Nanobody variants against acetyl-coenzyme A synthetase

A phenylalanine on a beta strand, between an aspartate and a threonine, marks this site on acetyl-coenzyme A synthetase. Nearby lie a helical lysine and a loop bearing leucine and proline. Nothing here was measured: every structure and outcome is a prediction.

Target sequence, possibly a single domain: MGRKDDVIKSSGYRIGPFEVESALLEHEAVLEAAITGVPDPIRGQIVKATIVLKAGYLPSDALKREIQNHVKRVTAPYKYPRLIDFTESLPKTASGKIRRAALR

Starting nanobody: EVQLAESGGGLVEPGGSLRLSCAASGRTISTFIMGWGRQAPGKQRELVATINTKGRTGYVDSVKGRFTISRDNAKNTVYLQMNSLKPEDTAVYYCNAIEYLSIDDYTESWGQGTQVTVSS

Here is the predicted structure of the unmutated complex.
Amino acid sequence: MGRKDDVIKSSGYRIGPFEVESALLEHEAVLEAAITGVPDPIRGQIVKATIVLKAGYLPSDALKREIQNHVKRVTAPYKYPRLIDFTESLPKTASGKIRRAALR
Amino acid sequence: EVQLAESGGGLVEPGGSLRLSCAASGRTISTFIMGWGRQAPGKQRELVATINTKGRTGYVDSVKGRFTISRDNAKNTVYLQMNSLKPEDTAVYYCNAIEYLSIDDYTESWGQGTQVTVSS
């Protein structure tokens, strides 16, 4: 099997999910994060982040924007997740791996 | 559909203690992330403490070590024990409830607030 990283192709850019996940985990509010590419009729794919917040942080649109701005600042303006979903927990396999197919 | 009623606020001297209560009705709180926010005059509401459905807690730095959030699901009630109170803790304190229904589908409710005033 090839590489584990699925490159997200968005508007001609190639975006590595691992780089974006790493940037998300640097944010003080983020406990867990999973990056997926989702279909978009204009861009081909867009970056979606599914995020579990640490205790002490509540879901809000303002927090989504703060996290997006963080990713723009630490990576590049085209790499930020255009979609952010907050959830209580990420879906996982019996072995504890994130089931990214459930997030698309 | 959850209704939240705060009580326990009042006037207290610096260094004193208060215990706030948030009585929930209409729904059981077992599936809710519960919390406390506060709003001082002329300032934006800020989060103070949260407690999730599994009992894990979080605090903002300004209250860490002085405030303790707890929940009693059998009594449908959440508490905030506030110790070593300072004048800067003066605010209206609001109870908060969030329930995740699915990924990115959640409800949020706030109570009406209870005034805490810390002054000499």
């Amino acid at each position: 099997m090839g590489r584990k990283d699925d490159v997200i192709k968005s508007s001609g850019y190639r975006i590595g999910p691992f780089e974006v996940e790493s940037a998300l985990l640097e944010h003080e509010a983020v406990l867990e994060a999973a990056i997926t590419g989702v279909p978009d009729p204009i861009r081909g794919q867009i970056v979606k982040a599914t995020i579990v917040l640490k205790a002490g942080y509540l879901p809000s649109d303002a927090l989504k924007r703060e996290i997006q701005n963080h990713v723009k600042r630490v990576t590049a303006p085209y790499k930020y997740p255009r979609l952010i979903d907050f959830t209580e927990s990420l879906p996982k396999t019996a072995s504890g791996k994130i089931r990214r197919a459930a997030l698309r | 559909e959850v209704q939240l009623a705060e009580s326990g606020g009042g006037l207290v001297e610096p260094g004193g203690s208060l215990r706030l209560s948030c009585a929930a009705s209409g729904r059981t709180i077992s599936t809710f992330i519960m919390g406390w926010g506060r709003q001082a005059p002329g300032k934006q509401r800020e989060l103070v403490a949260t407690i999730n459905t599994k009992g894990r807690t979080g605090y903002v730095d300004s209250v860490k070590g002085r405030f303790t959030i707890s929940r009693d699901n059998a009594k449908n009630t959440v508490y905030l024990q506030m110790n070593s109170l300072k004048p800067e803790d003066t605010a209206v304190y609001y109870c908060n409830a969030i329930e995740y229904l699915s990924i990115d589908d959640y409800t949020e409710s706030w109570g009406q607030g209870t005034q805490v005033t810390v002054s000499s």

Numbering is sequential along each chain and follows no antibody scheme. Every swap is made in the binder, on the running best.

The first variant pairs I98N with I103S in CDR3. Ile98 packs against target Leu58 and Pro59, and Ile103 against target Asp85 and Thr87. With both swaps in, predicted affinity falls sharply. No reliable pose emerges, plausibly because small polar side chains cannot replace the hydrophobic packing.

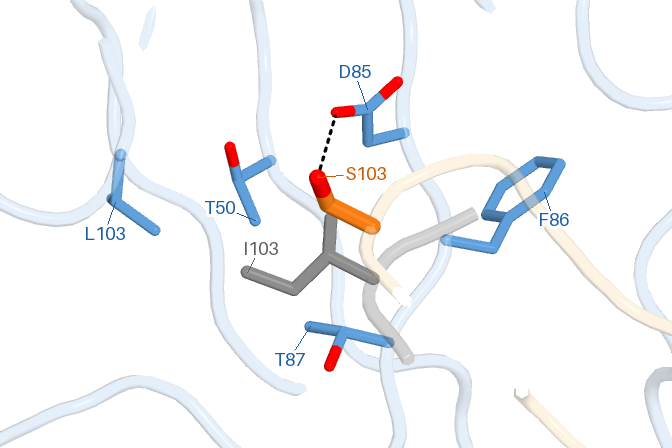
I103S near target Asp85 and Thr87, with the old side chain gray, the new one orange and target residues blue. The close-ups each come from a single predicted structure, whose polar contacts are dashed; the discussion ignores those that don't recur across predictions.

Next come D104E and Y106S. Binder Asp104 forms a salt bridge with target Lys64, lies against the like-charged Asp85 and hydrogen-bonds to the Phe86 backbone, while binder Tyr106 rests on target Pro59. Set against the starting design, predicted binding is far inferior. The placement is uncertain; glutamate may overreach, and serine offers proline no ring to stack on.

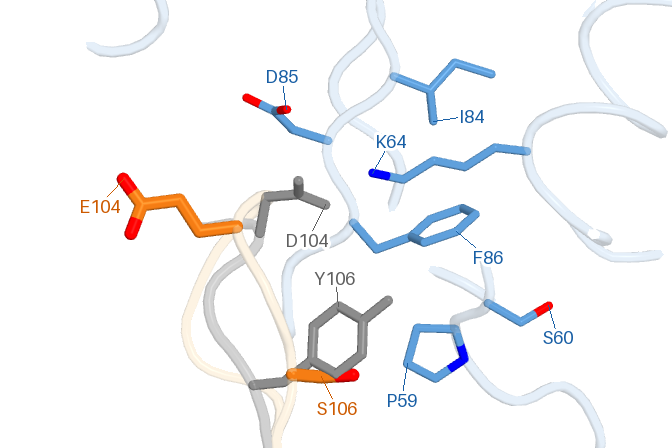
D104E and Y106S, overlaid on the earlier pose, near target Pro59, Lys64 and Phe86.

I98W and Y106H replace two residues that touch target Pro59. Computed affinity is much lower, and the binder finds no dependable position. Tryptophan may crowd the loop, or histidine may cover it poorly.

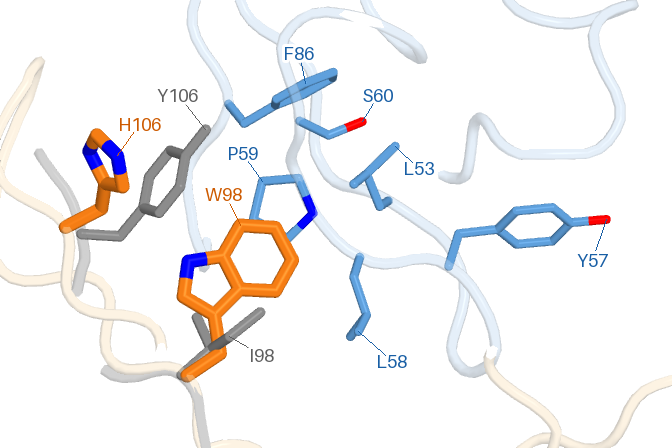
I98W and Y106H, overlaid on the earlier pose, near target Leu58 and Pro59.

T50H, D104E and E108T arrive together. Binder Thr50 hydrogen-bonds to the target Gly56 backbone and packs on Gly56 and Leu58, Asp104 holds the salt bridge, and Glu108 grazes target Leu58. The swaps greatly weaken predicted binding, leaving no trustworthy pose. D104E is suspect after two such results, but is never tested alone.

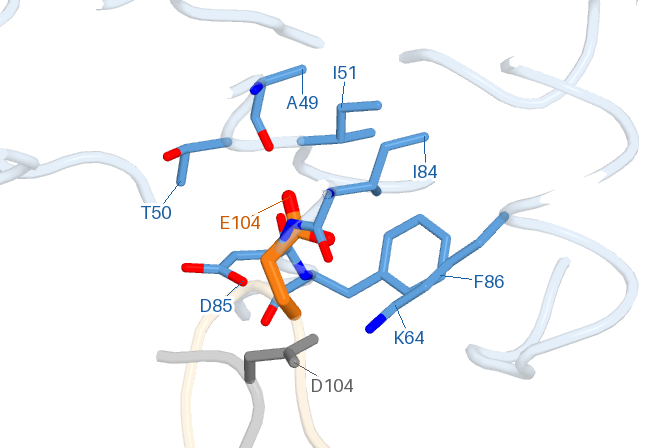
D104E, overlaid on the earlier pose, near target Lys64, Asp85 and Phe86.

Y100F and E108L remove the hydroxyl from a ring lying on target Phe86, Thr87 and Glu88, and the charge beside target Leu58. Predicted affinity rises, making this the running best. Binder Phe100 keeps the same partners, and Leu108 makes no lasting contact, but framework Trp110 now packs on target Leu58. A less polar surface may suit that leucine.

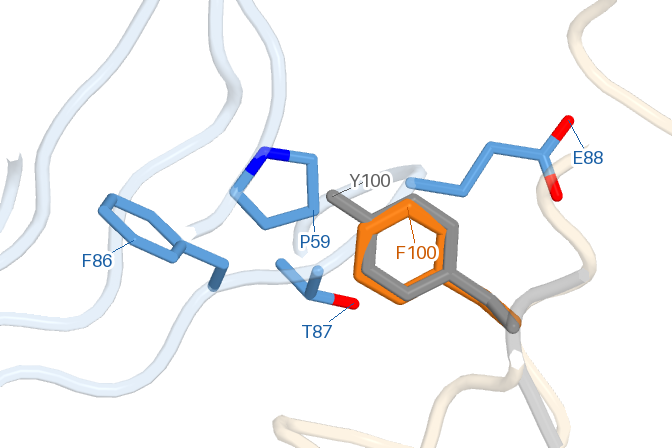
Y100F beside target Phe86, Thr87 and Glu88.

G58W and Y106W enlarge a CDR2 glycine that skims target Ala55 and Gly56, and the tyrosine on target Pro59. Modelled binding is superior, and both carry forward. Binder Trp58 packs on Ala55 and Gly56, Trp106 spans target Pro59, Ser60 and Phe86, and Leu108 reaches target Leu58. Binder Thr50 loses its hold on Gly56, and Thr53 its hydrogen bond to target Glu88, so broader packing seems to outweigh those bonds.

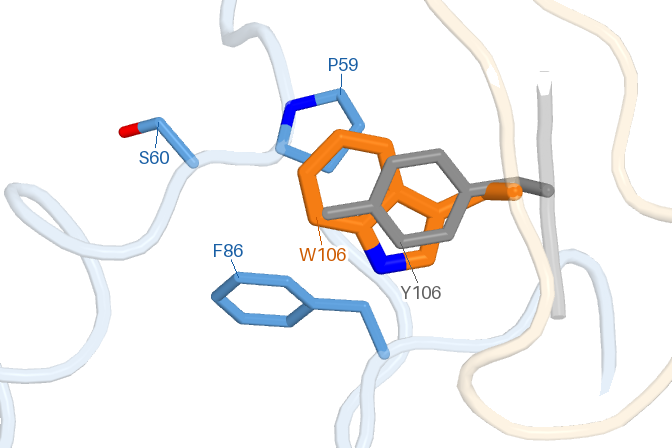
Y106W beside target Pro59, Ser60 and Phe86.

I98L and L108I shift the branching of two side chains, the first on target Leu58 and Pro59, the second on Leu58 alone. Predicted affinity is higher, and this becomes the running best. Binder Leu98 now rests on Pro59 while Ile108 covers both residues, suggesting a closer fit around the loop.

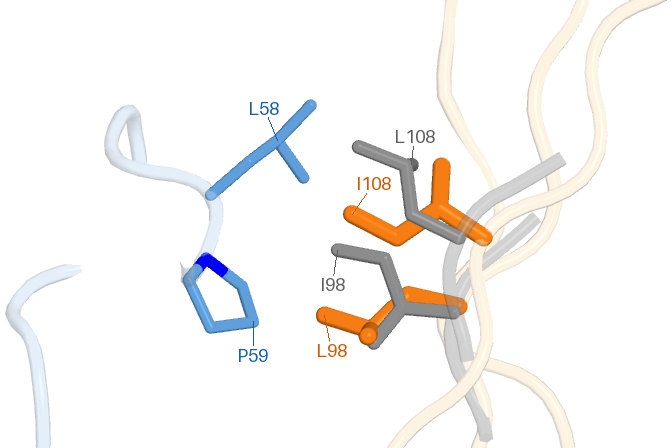
I98L and L108I beside target Leu58 and Pro59.

W58T and I108L alter the tryptophan on target Ala55 and Gly56 and the isoleucine on target Leu58 and Pro59. They are predicted to weaken binding greatly, and no convincing pose forms. Leu108 served in earlier designs, which points tentatively to the lost tryptophan.

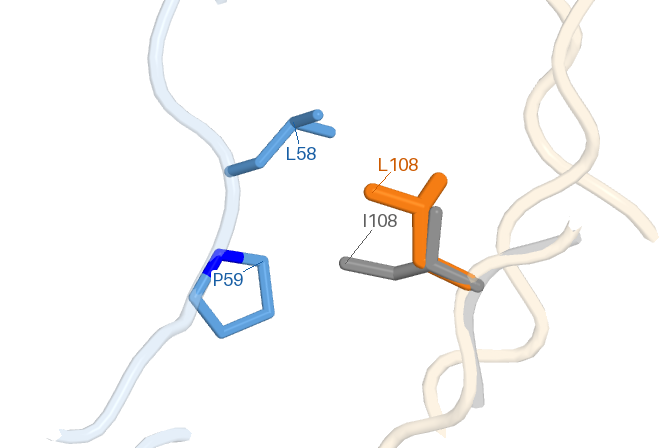
I108L, overlaid on the earlier pose, near target Leu58 and Pro59.

With W58Y and I108R at those same positions, computed affinity drops steeply. The pose is unresolved. Tyrosine offers less surface, and arginine brings charge to a hydrophobic patch; either could be responsible.

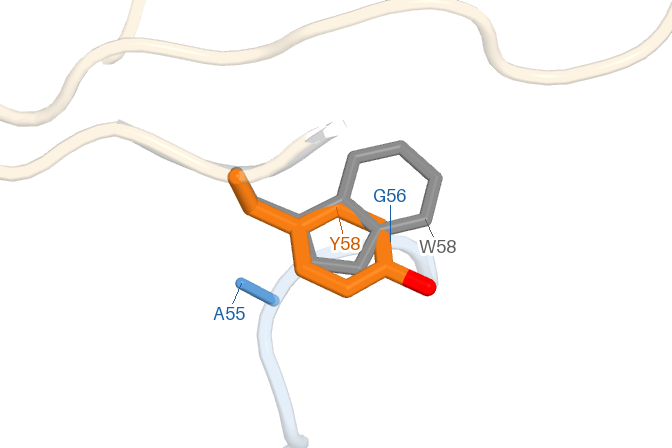
W58Y, overlaid on the earlier pose, near target Ala55 and Gly56.

W58M is paired with F100H, which replaces the ring on target Phe86, Thr87 and Glu88. Against the running best, predicted binding is far poorer, with no settled placement. Flexible methionine and polar histidine may both pack less well than the rings they replace.

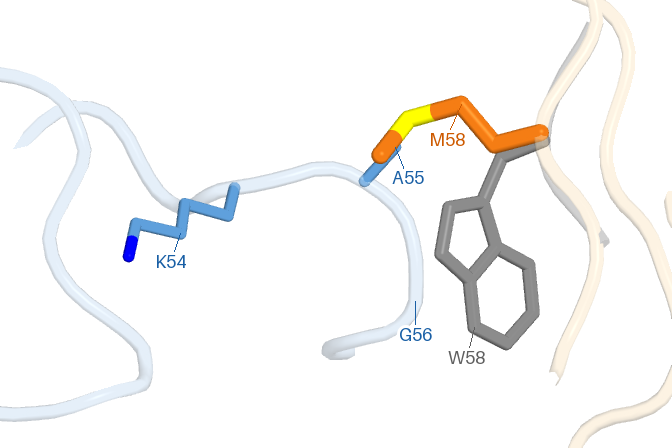
W58M, overlaid on the earlier pose, near target Ala55 and Gly56.

W58F, I103L and I108F change the binder's contacts with target Ala55 and Gly56, Asp85 and Thr87, and Leu58 and Pro59, respectively. Expected affinity is much lower, and the pose is unreliable. All three remain hydrophobic, so shape probably matters. Still, the starting design docks with glycine at binder position 58, so losing tryptophan may not explain everything.

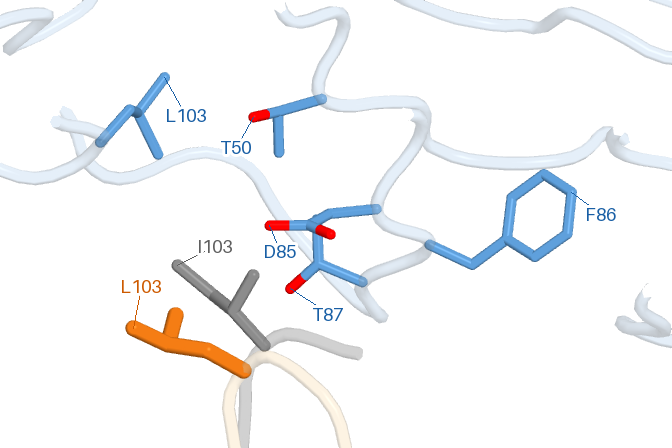
I103L, overlaid on the earlier pose, near target Asp85 and Thr87.

D104S and W106F replace the aspartate that bonds to target Lys64 and Phe86, and the tryptophan on target Pro59 and Ser60. The pair sharply weakens modelled binding. Binder Ser104 touches only target Asp85, with the salt bridge and backbone bonds gone, and Phe106 keeps only Pro59. Binder Ile103 shifts from Asp85 to target Pro91 and Leu103, and Ile108 leaves target Leu58, as though CDR3 has lost its anchor.

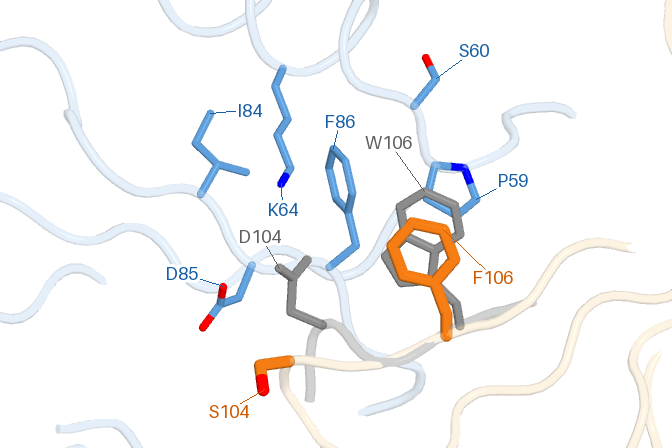
D104S and W106F beside target Pro59, Lys64, Asp85 and Phe86.

L98N and W106Y again change two residues on target Pro59. With them in the binder, predicted affinity falls a long way and no clear pose remains. Tyr106 worked in earlier designs, so polar asparagine is the likelier cause.

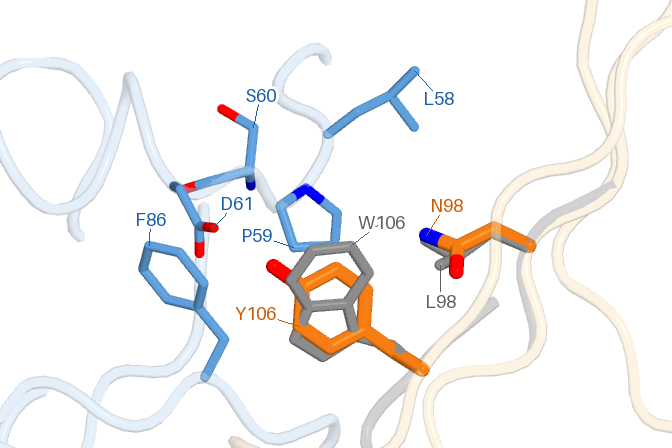
L98N and W106Y, overlaid on the earlier pose, near target Leu58, Pro59 and Ser60.

F100R, I103V and D104P alter the residues lining the target from Asp85 to Glu88, including the partner of Lys64. Computed binding proves far inferior, without a credible pose. Proline has neither a charge nor a backbone NH, which may undo the strand pairing, though arginine could also contribute.

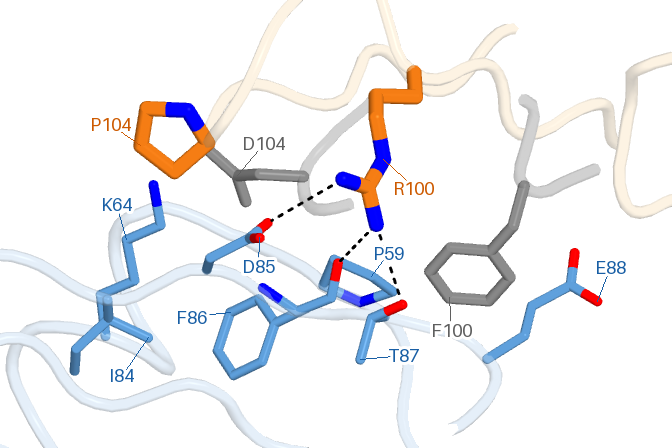
D104P and F100R beside target Lys64, Phe86 and Glu88.

T53N changes a threonine that brushes target Glu88, and W106F the tryptophan on target Pro59 and Ser60. Predicted affinity is similar, and the running best stays. Binder Asn53 has no stable partner, while Phe106 packs on target Pro59 and Phe86. The smaller ring seems sufficient, which implicates D104S in the earlier drop.

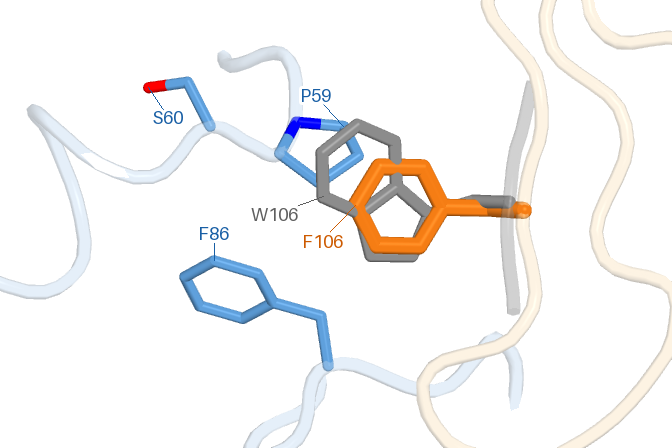
W106F beside target Pro59, Ser60 and Phe86.

T53S trims that same threonine, and F100L replaces the ring on target Phe86, Thr87 and Glu88. The swaps weaken predicted binding. Binder Ser53 still brushes Glu88, but Leu100 no longer reaches it, and binder Ile33 moves in. Binder Ile103 trades Thr87 for target Lys48 and Leu83, and Asp104 leaves Asp85. A flat ring may be what keeps CDR3 aligned.

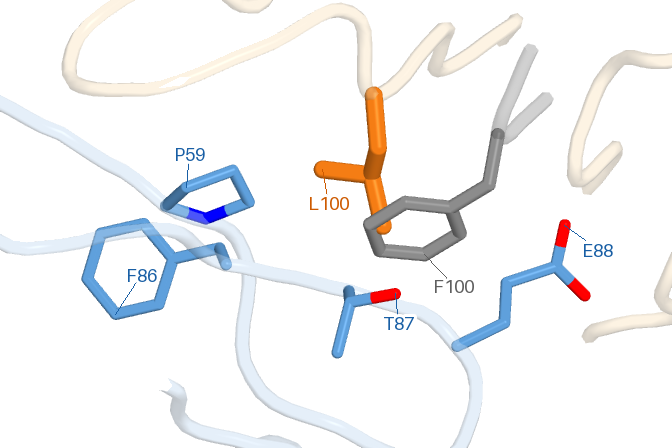
F100L beside target Phe86, Thr87 and Glu88.

F100W, S102G and I103V change the same ring, a serine with no regular target partner, and the isoleucine on target Asp85 and Thr87. Predicted affinity rises, and all three are kept. Binder Trp100 adds target Pro59 to the ring's previous partners, Gly102 grazes Phe86, and Val103 retains isoleucine's contacts. Bridging loop and strand may explain the gain, though no swap is isolated.

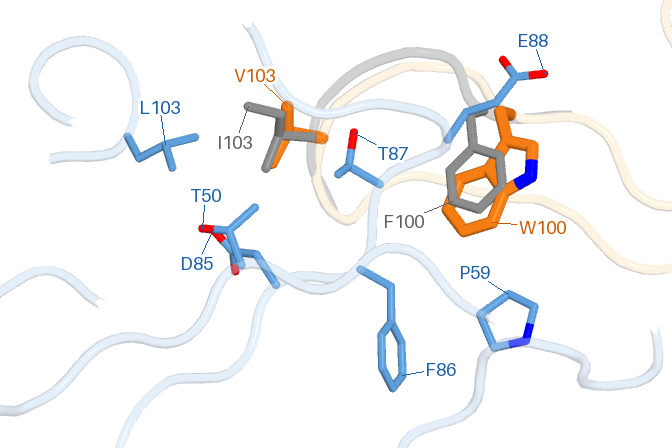
F100W and I103V beside target Pro59, Asp85, Phe86 and Thr87.

This variant is the overall best. It carries G58W, I98L, Y100W, S102G, I103V, Y106W and E108I, and is predicted to bind far better than the start, with a confidently modelled interface.

Final nanobody: EVQLAESGGGLVEPGGSLRLSCAASGRTISTFIMGWGRQAPGKQRELVATINTKGRTWYVDSVKGRFTISRDNAKNTVYLQMNSLKPEDTAVYYCNALEWLGVDDWTISWGQGTQVTVSS

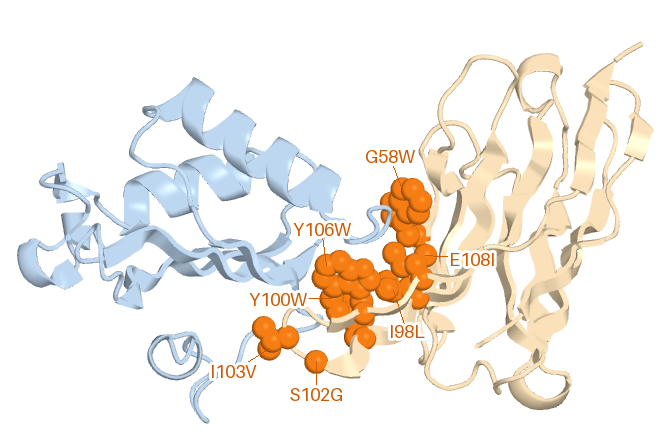
The final complex, with the target pale blue, the binder pale orange and changed side chains as orange spheres.

The predictions favor a polar anchor surrounded by hydrophobic packing. The anchor is aspartate at binder position 104, which pairs with target Lys64 and bonds to the Phe86 backbone despite the nearby Asp85. Along that strand, they favor a large aromatic at binder position 100 and isoleucine or valine at 103. On the target loop, Leu58 and Pro59 suit leucine at binder position 98, isoleucine at 108 and tryptophan or phenylalanine at 106, supported by framework Leu47 and Trp110. Target Ala55 and Gly56 suit tryptophan at binder position 58, while binder position 53 appears to matter little.

The changes to avoid are replacing Asp104, shrinking Trp58, putting polar residues at 98 or 103, and using leucine, histidine or arginine at 100. Each was tried only alongside other swaps, so these cautions remain inferences.